Interviewer: The target is a lipocalin-like domain-containing protein from Opitutaceae, possibly a single domain of it: MNEFGRQLQGTWALVRAELGGQPMPPEAAARVEIQFDAQGGYCVRFAGEITDAGRFTLTACAEGCDSPLQIALWGEIGTNTQRKLPGIVQLRGDRLRLCLALEGDAAPSEFSSKAGTAHYLVTYRRGTH

The starting binder is a nanobody, numbered sequentially along its chain: QVQLVESGGGLVQPGGSLRLSCAASGFTFIWYAMNWYRQVPGQGLEWVTSISTTGRANYADSVKGRFTVSRDNPKSTVSLQMNSLKPEDTGVYYCMAKLLYSFSVKHWGQGTQVTVSS

Predicted structure:
Amino acid sequence: MNEFGRQLQGTWALVRAELGGQPMPPEAAARVEIQFDAQGGYCVRFAGEITDAGRFTLTACAEGCDSPLQIALWGEIGTNTQRKLPGIVQLRGDRLRLCLALEGDAAPSEFSSKAGTAHYLVTYRRGTH
Amino acid sequence: QVQLVESGGGLVQPGGSLRLSCAASGFTFIWYAMNWYRQVPGQGLEWVTSISTTGRANYADSVKGRFTVSRDNPKSTVSLQMNSLKPEDTGVYYCMAKLLYSFSVKHWGQGTQVTVSS
């Protein structure tokens, strides 16, 4: 696990999310957390209950490339069982941004969830517990 | 107020077709996976099909190849095309919306009757 992977470890509380340009209802957003562990696992919880879990991989862009760091979620339990979700990821202090393509094999090229796309754009803050 | 209203049910002969529709209002439709369930006489509630927020469909084995689910996010509707209908498909068909990443936030319609009989 590289240095970014070590910084990713822990629990992250959802601050905001968009799907196809539409924001997640705030009362639901307040109940979502994602956890990344040292063994390459991820886990999404809604109000404490696991609803999506599996493995993640990180792929750096070649040296000199300006593309965001790529992340892929490999679903094993719940909503995304037996699916690969390609994406991009970014850390800024205690904030984590993730943009996943919920369809297709290509990661998003930017942190955007424009209408008509299957891009899931989410911002988390690092959890205190 | 949250509403899911099913329509398109009716009486059809074996081998026939029907198209069910479910119109949603009062919630942000794109954030919900949509589901069809059916209540078969003398049996419990049976899952029929699901369609994810982005349009990925899954089907119960008993309907695979005969039923097609689709959704129209701008119109907040989900449809179920039912072909090659059998008497065993008779029942009340319910639309259910489930919030992405939640097991507890669900909305149910009131159902539409489908009868497959000679």

Designer: Every structure and effect here is a computed prediction, and none has been confirmed by experiment.

Interviewer: The first trial is Ile30→Lys, in the binder's CDR1 loop, where isoleucine rests against target Leu19 and Gln22. Should it bind worse than the starting design?

Designer: Yes, far worse in the prediction, with no reliable binding position. A charged side chain probably suits the greasy Leu19 poorly. The starting design remains the current lead.

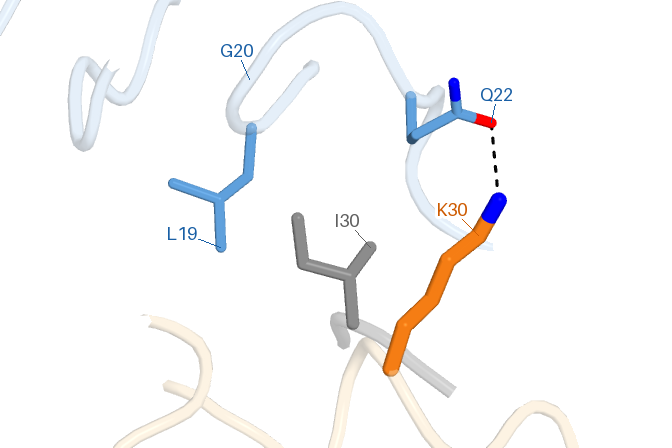
Ile30→Lys beside target Leu19, Gly20 and Gln22, with the old side chain gray, the new one orange and target residues blue. Only one of the repeated predictions is pictured each time, with dashes for its possible hydrogen bonds; the text follows the consensus of the predictions, so the two can differ.

Interviewer: In CDR3, the binder's Leu100 only grazes target Met24 and Thr79. After Leu100→Arg, does binding go down?

Designer: No, predicted binding goes up, and this becomes the current lead. Arginine lies against target Thr79 and Leu102, while binder Arg56 gains a salt bridge to target Glu103. The longer reach probably helps.

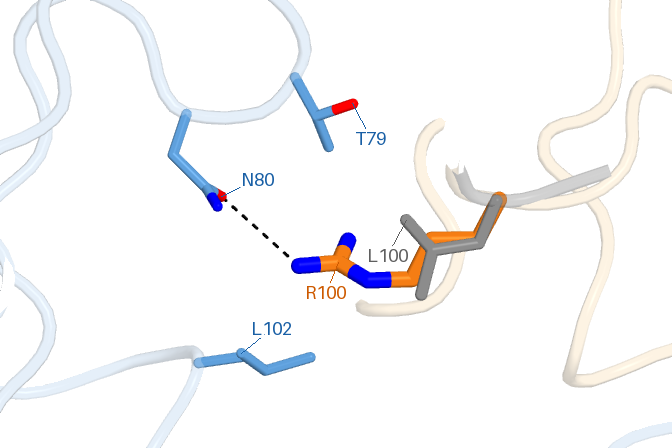
Leu100→Arg with target Thr79, Asn80 and Leu102.

Interviewer: Tyr101, in CDR3, touches target Val44, Asp52, Thr79 and Tyr120, and its backbone hydrogen-bonds to Thr51. Does Tyr101→Lys leave binding intact?

Designer: No, it is predicted to impair binding severely, leaving no dependable pose. A thin, flexible lysine presumably cannot replace the ring's broad surface.

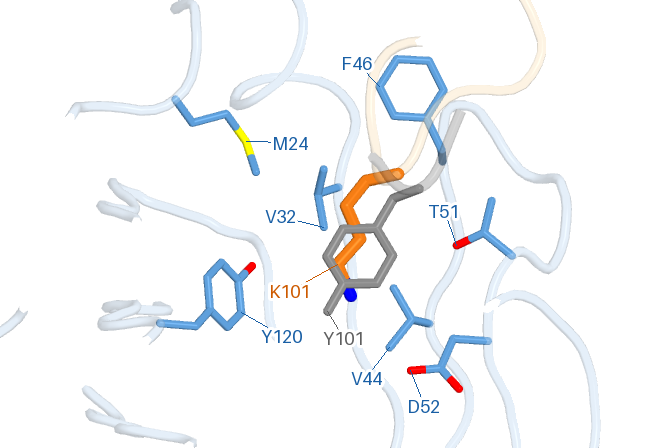
Tyr101→Lys with target Val44, Thr51, Asp52 and Tyr120.

Interviewer: Asn58, in CDR2, has no consistent contact with the target. Should Asn58→Thr bind worse than the current lead?

Designer: No, about the same is expected, and it is not kept. Threonine makes no lasting contact either. Binder Tyr101 loses target Asp52 and binder Val105 loses target Phe46, at no evident cost.

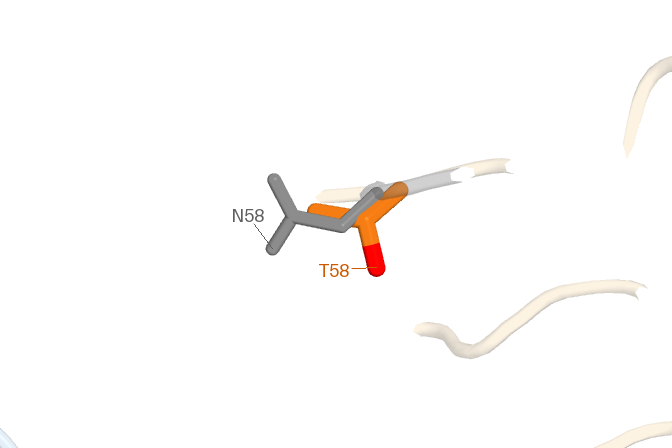
Asn58→Thr, with no target residue near enough to draw.

Interviewer: Next come Ile30→His and Trp31→Val together. Ile30 touches target Leu19 and Gln22. Trp31 covers target Ala17 to Leu19, Pro23 to Pro25 and Tyr120, and hydrogen-bonds to the backbone of Gln22 and Pro23. Does binding drop?

Designer: Yes, predicted binding drops sharply, and no convincing complex forms. Losing the large ring is a plausible cause, but this trial cannot separate the two mutations.

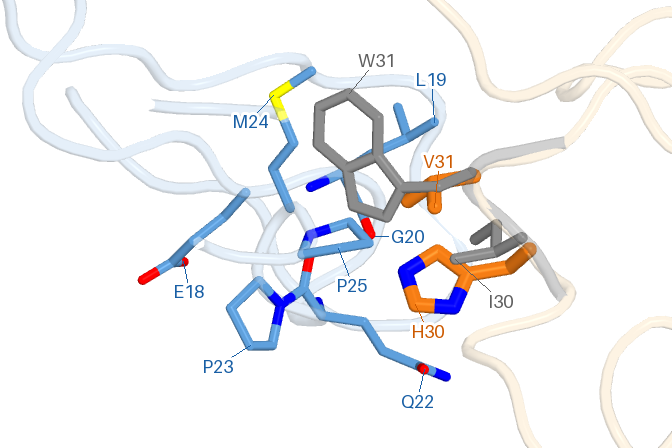
Ile30→His and Trp31→Val, laid onto the earlier pose, near target Leu19, Gln22, Pro23 and Met24.

Interviewer: Does Ile30→Thr, at that same contact with target Leu19 and Gln22, preserve binding?

Designer: No, the modelled binding is weaker. Threonine keeps Gln22 but loses Leu19. It branches like isoleucine but is shorter and more polar, so hydrophobic bulk seems to matter.

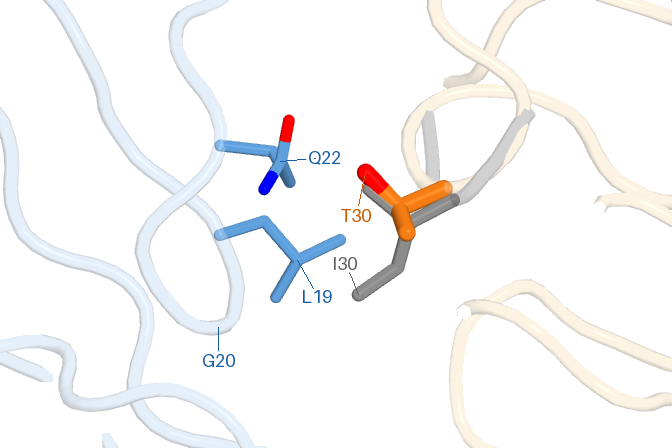
Ile30→Thr with target Leu19, Gly20 and Gln22.

Interviewer: Now Trp31→Ile alone, replacing the ring that spreads from target Ala17 to Pro25. Should it bind worse?

Designer: Yes, far worse by prediction, without a trustworthy pose. Being hydrophobic is apparently not enough: isoleucine lacks both tryptophan's flat area and its ring NH for hydrogen bonding.

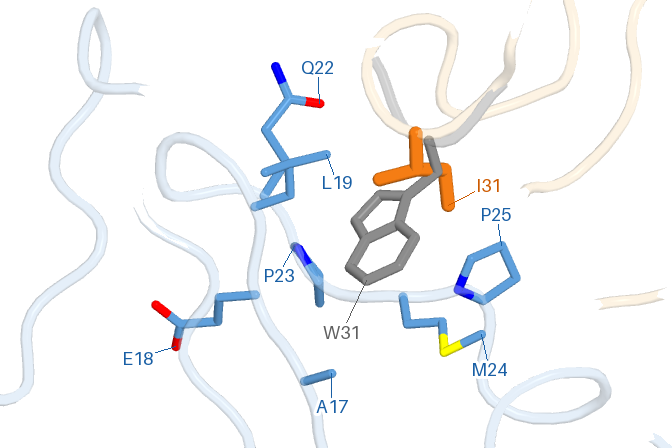
Trp31→Ile, laid onto the earlier pose, near target Ala17, Leu19, Gln22, Pro23 and Met24.

Interviewer: Ser102, in CDR3, leans on target Phe46. After Ser102→Pro, does binding fall?

Designer: No, it is predicted to rise, making this the current lead. The binder shifts, and proline settles against target Met24, Val32 and Tyr120, with a backbone hydrogen bond to Thr51. Binder Ser52 and the backbone of Thr54 gain hydrogen bonds to target Glu103. Binder Ile30 trades target Leu19 for Gly20, while Trp31 loses target Pro25 and its bond to Pro23. Proline probably fits this nonpolar patch and stiffens the loop.

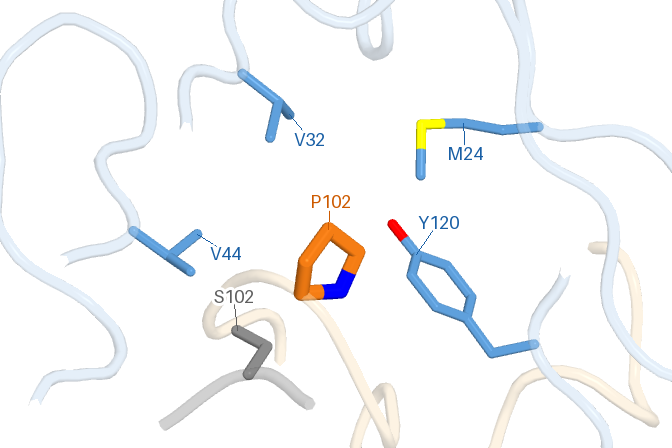
Ser102→Pro, with the old binder laid onto the new pose, near target Met24, Val32, Val44 and Tyr120.

Interviewer: In this pose, Asn58 still has no stable hold on the target. Does Asn58→Thr leave binding intact here?

Designer: Yes, predicted binding is essentially untouched. Threonine also stays clear, so the position seems to contribute little. The current lead keeps asparagine.

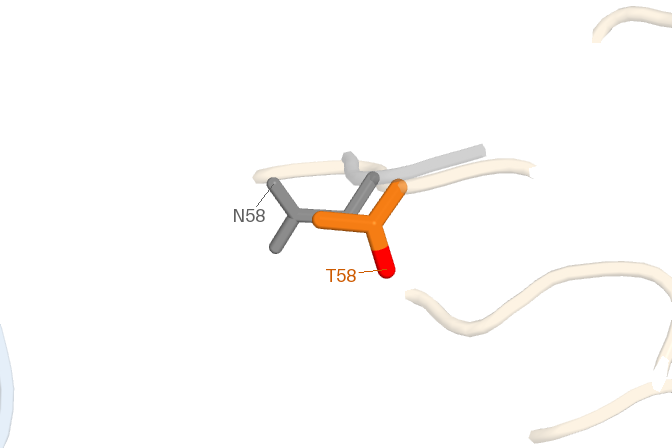
Asn58→Thr, with no target residue in drawing range.

Interviewer: Both Thr53 and Thr54, in CDR2, hydrogen-bond to target Glu103, and Thr54 also touches Thr117 and Ala118. Should Thr53→Glu with Thr54→Asn bind worse?

Designer: Yes, much worse is expected, and no credible pose emerges. The new glutamate may repel Glu103, and asparagine may fit poorly where threonine sat. Neither can be blamed alone.

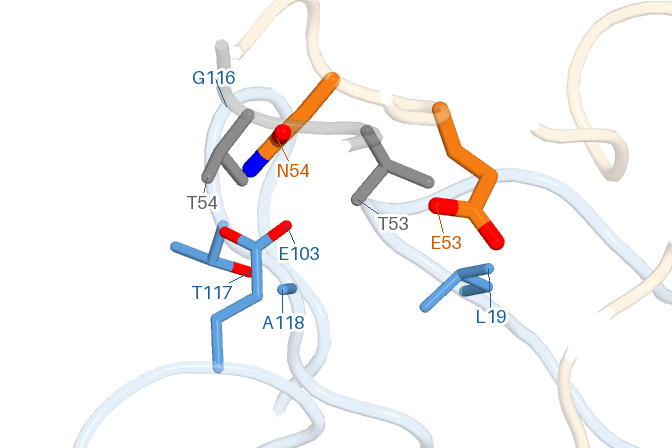
Thr53→Glu and Thr54→Asn with target Glu103, Thr117 and Ala118.

Interviewer: Pro102 sits among target Met24, Val32 and Tyr120. After Pro102→Tyr, does binding go down?

Designer: Yes, steeply in the prediction, which finds no secure placement. Tyrosine is probably too large for the space, and it gives up proline's backbone constraint.

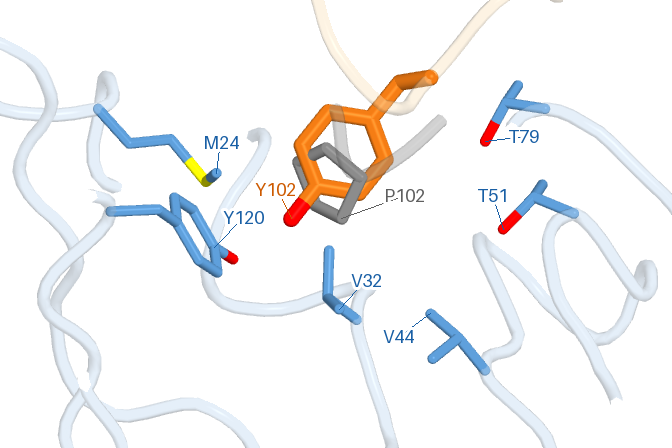
Pro102→Tyr, laid onto the earlier pose, near target Met24, Val32 and Tyr120.

Interviewer: Binder Arg100 now hydrogen-bonds to target Asn80 and the backbone of Leu102, rests on Leu102, and lies near the positive Arg83. Does Arg100→Lys preserve binding?

Designer: No, it is predicted to weaken it. Lysine loses both bonds and the packing, yet stays near Arg83. Binder Thr54 also loses its backbone bond to target Glu103, and binder Phe103 loses target Met24. Arginine's forked, hydrogen-bonding tip seems to matter more than its charge.

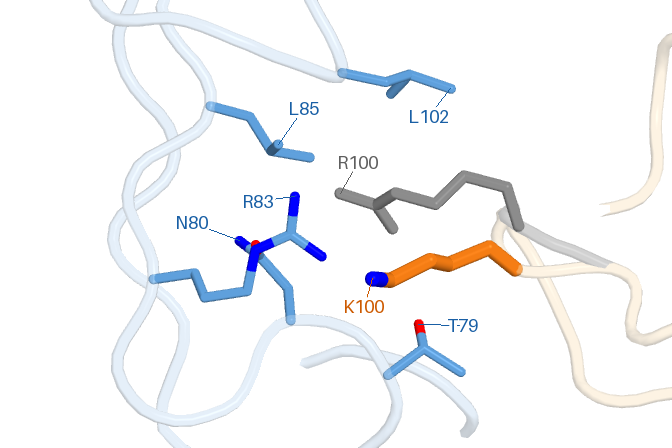
Arg100→Lys with target Asn80, Arg83 and Leu102.

Interviewer: And Arg100→Trp, replacing that same link to target Asn80 and Leu102? Should it bind worse?

Designer: Yes, the computed binding is worse. Tryptophan touches target Leu19, Leu102, Glu103 and Ala118 but makes neither of arginine's bonds. Elsewhere, binder Trp31 regains target Pro23's hydrogen bond and Pro25, and Tyr32 bonds to target Glu27, while Thr28, Ile30 and Thr54 lose interactions. Added bulk apparently does not compensate.

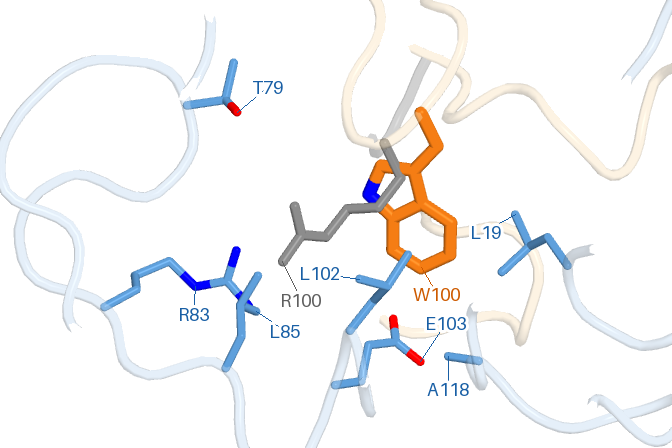
Arg100→Trp with target Leu19, Leu102, Glu103 and Ala118.

Interviewer: Tyr101 now hydrogen-bonds to target Asp52 and nestles among target Asn80, Leu85, Leu100, Leu102 and Tyr120. After Tyr101→Thr, does binding decline?

Designer: Yes, predicted binding declines drastically, with no reliable pose. Threonine has a hydroxyl but is probably too short to reach Asp52 or fill the site. As with lysine, the ring seems to be missed.

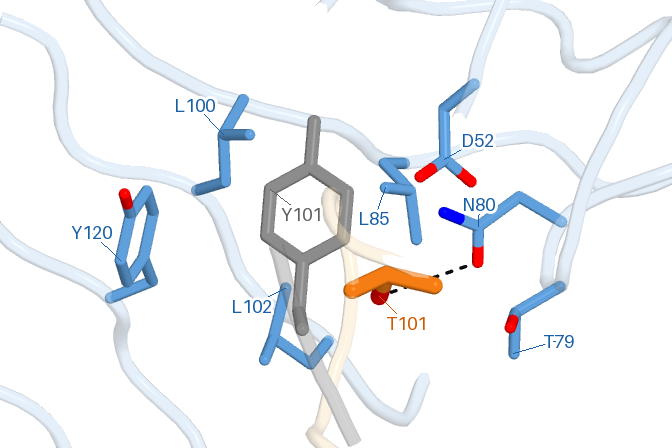
Tyr101→Thr with target Asp52, Asn80, Leu85, Leu102 and Tyr120.

Interviewer: Trp31 still covers the target around Leu19 and Met24, while Phe103, in CDR3, touches target Met24, Ala28, Val32, Phe46 and Thr51. Does Trp31→Pro with Phe103→Asp leave binding intact?

Designer: No, the predicted loss is large. Proline touches only target Gln22, and aspartate leaves the nonpolar patch to hydrogen-bond with target Thr79. Other contacts rearrange too. Both mutations remove an aromatic ring, and either could be responsible.

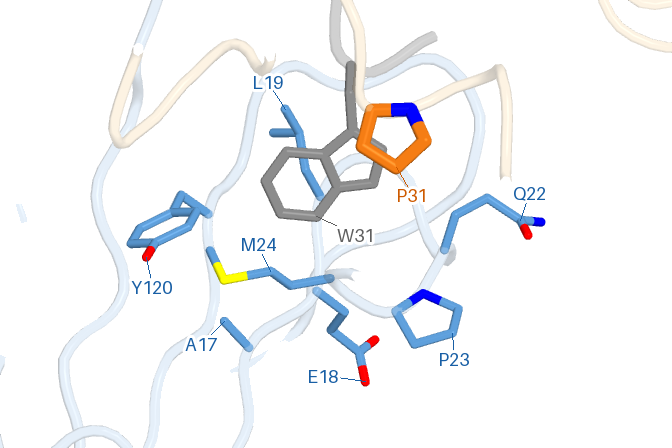
Trp31→Pro with target Ala17, Leu19, Gln22, Met24 and Tyr120.

Interviewer: Next is Arg56→Lys with Phe103→Tyr. Arg56, in CDR2, now only brushes target Glu103 and Gly104, and Phe103 occupies the patch around target Met24 and Phe46. Should this bind worse?

Designer: No, it should bind better by prediction, and it becomes the current lead. Lysine stays just as marginal. Tyrosine keeps target Met24, Ala28 and Phe46 but loses Val32 and Thr51. These contacts do not explain the gain, and neither mutation can take sole credit.

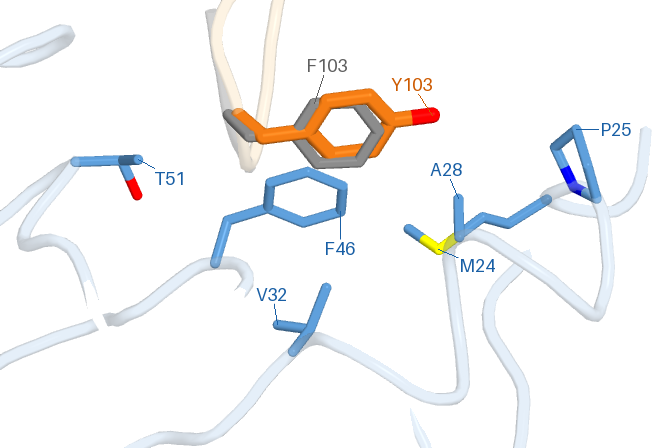
Phe103→Tyr with target Met24, Ala28, Val32, Phe46 and Thr51.

Interviewer: Ile30 now lies against target Gly20 and Gln22. After Ile30→His alone, does binding go down?

Designer: Yes, the modelled binding goes down. Histidine retains only Gln22. Binder Thr28 loses target Gln22 and Tyr103 loses target Met24, though Tyr101 gains target Leu85. Like lysine and threonine, histidine is more polar than isoleucine, which may be the shared problem.

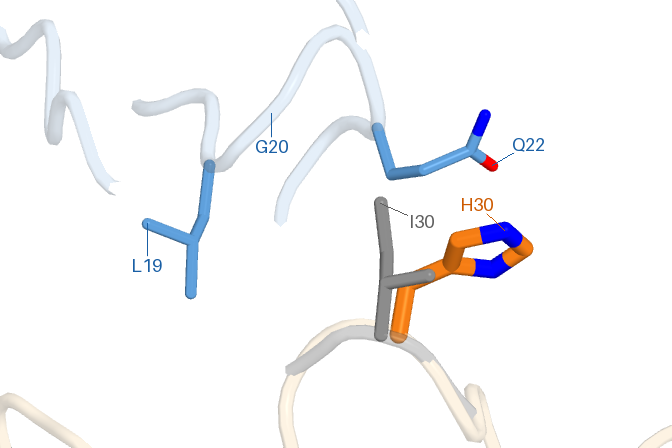
Ile30→His with target Leu19, Gly20 and Gln22.

Interviewer: Tyr103 rests on target Met24, Ala28 and Phe46. Does Tyr103→Glu preserve binding?

Designer: No, it is predicted to damage it badly. Glutamate touches only target Thr79, and binder Arg100 and Tyr101 both lose target Asn80. A few new contacts, including Trp31 with target Pro25, do not make up for it. Like the earlier aspartate, the acid seems unsuited to this hydrophobic surface.

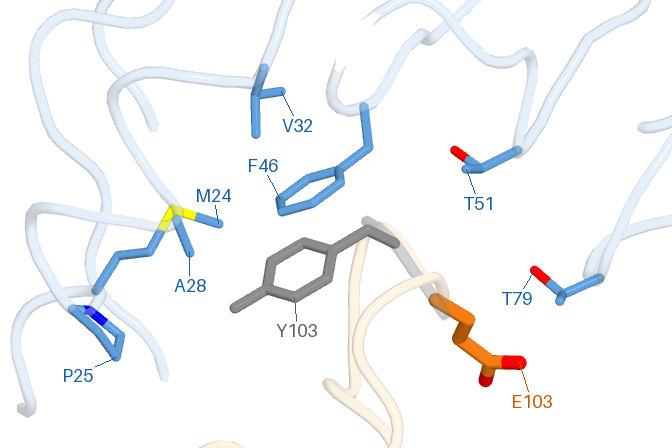
Tyr103→Glu with target Met24, Ala28, Phe46 and Thr79.

Interviewer: Which design comes out best overall?

Designer: The one carrying Arg56→Lys, Leu100→Arg, Ser102→Pro and Phe103→Tyr. It is predicted to bind far better than the start, with a confidently modelled interface: QVQLVESGGGLVQPGGSLRLSCAASGFTFIWYAMNWYRQVPGQGLEWVTSISTTGKANYADSVKGRFTVSRDNPKSTVSLQMNSLKPEDTGVYYCMAKLRYPYSVKHWGQGTQVTVSS

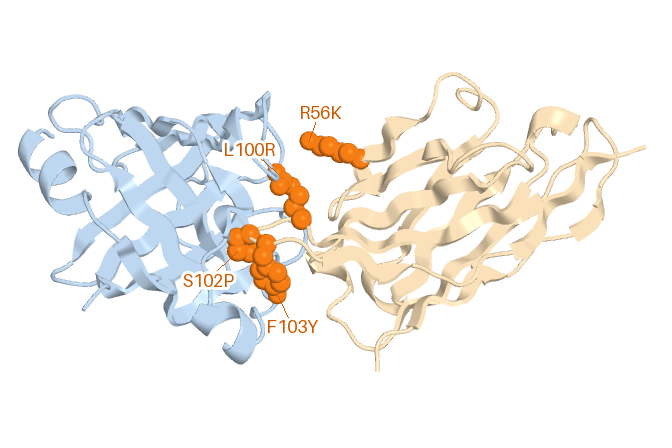
The final complex, with the target pale blue, the binder pale orange and side chains that differ from the start as orange spheres.

Interviewer: What does this target want from a binder?

Designer: The predictions favor an interface carried by CDR1 and CDR3. In CDR1, that means tryptophan at 31, spread over the target around Leu19 and Met24, beside a hydrophobic isoleucine at 30. In CDR3, they favor arginine at 100 to bond with target Asn80 and the Leu102 backbone, tyrosine at 101 to reach target Asp52, compact proline at 102 against target Met24, Val32 and Tyr120, and an aromatic ring at 103 on target Phe46. In CDR2, the small hydroxyl side chains of Ser52 and Thr54 hold target Glu103, while position 58 accepts either asparagine or threonine.

The predictions argue against polar replacements at 30, losing the rings at 31 or 101, lysine or tryptophan at 100, a bulky side chain at 102 and an acid at 103. More tentatively, they discourage placing a negative charge beside the target's Glu103.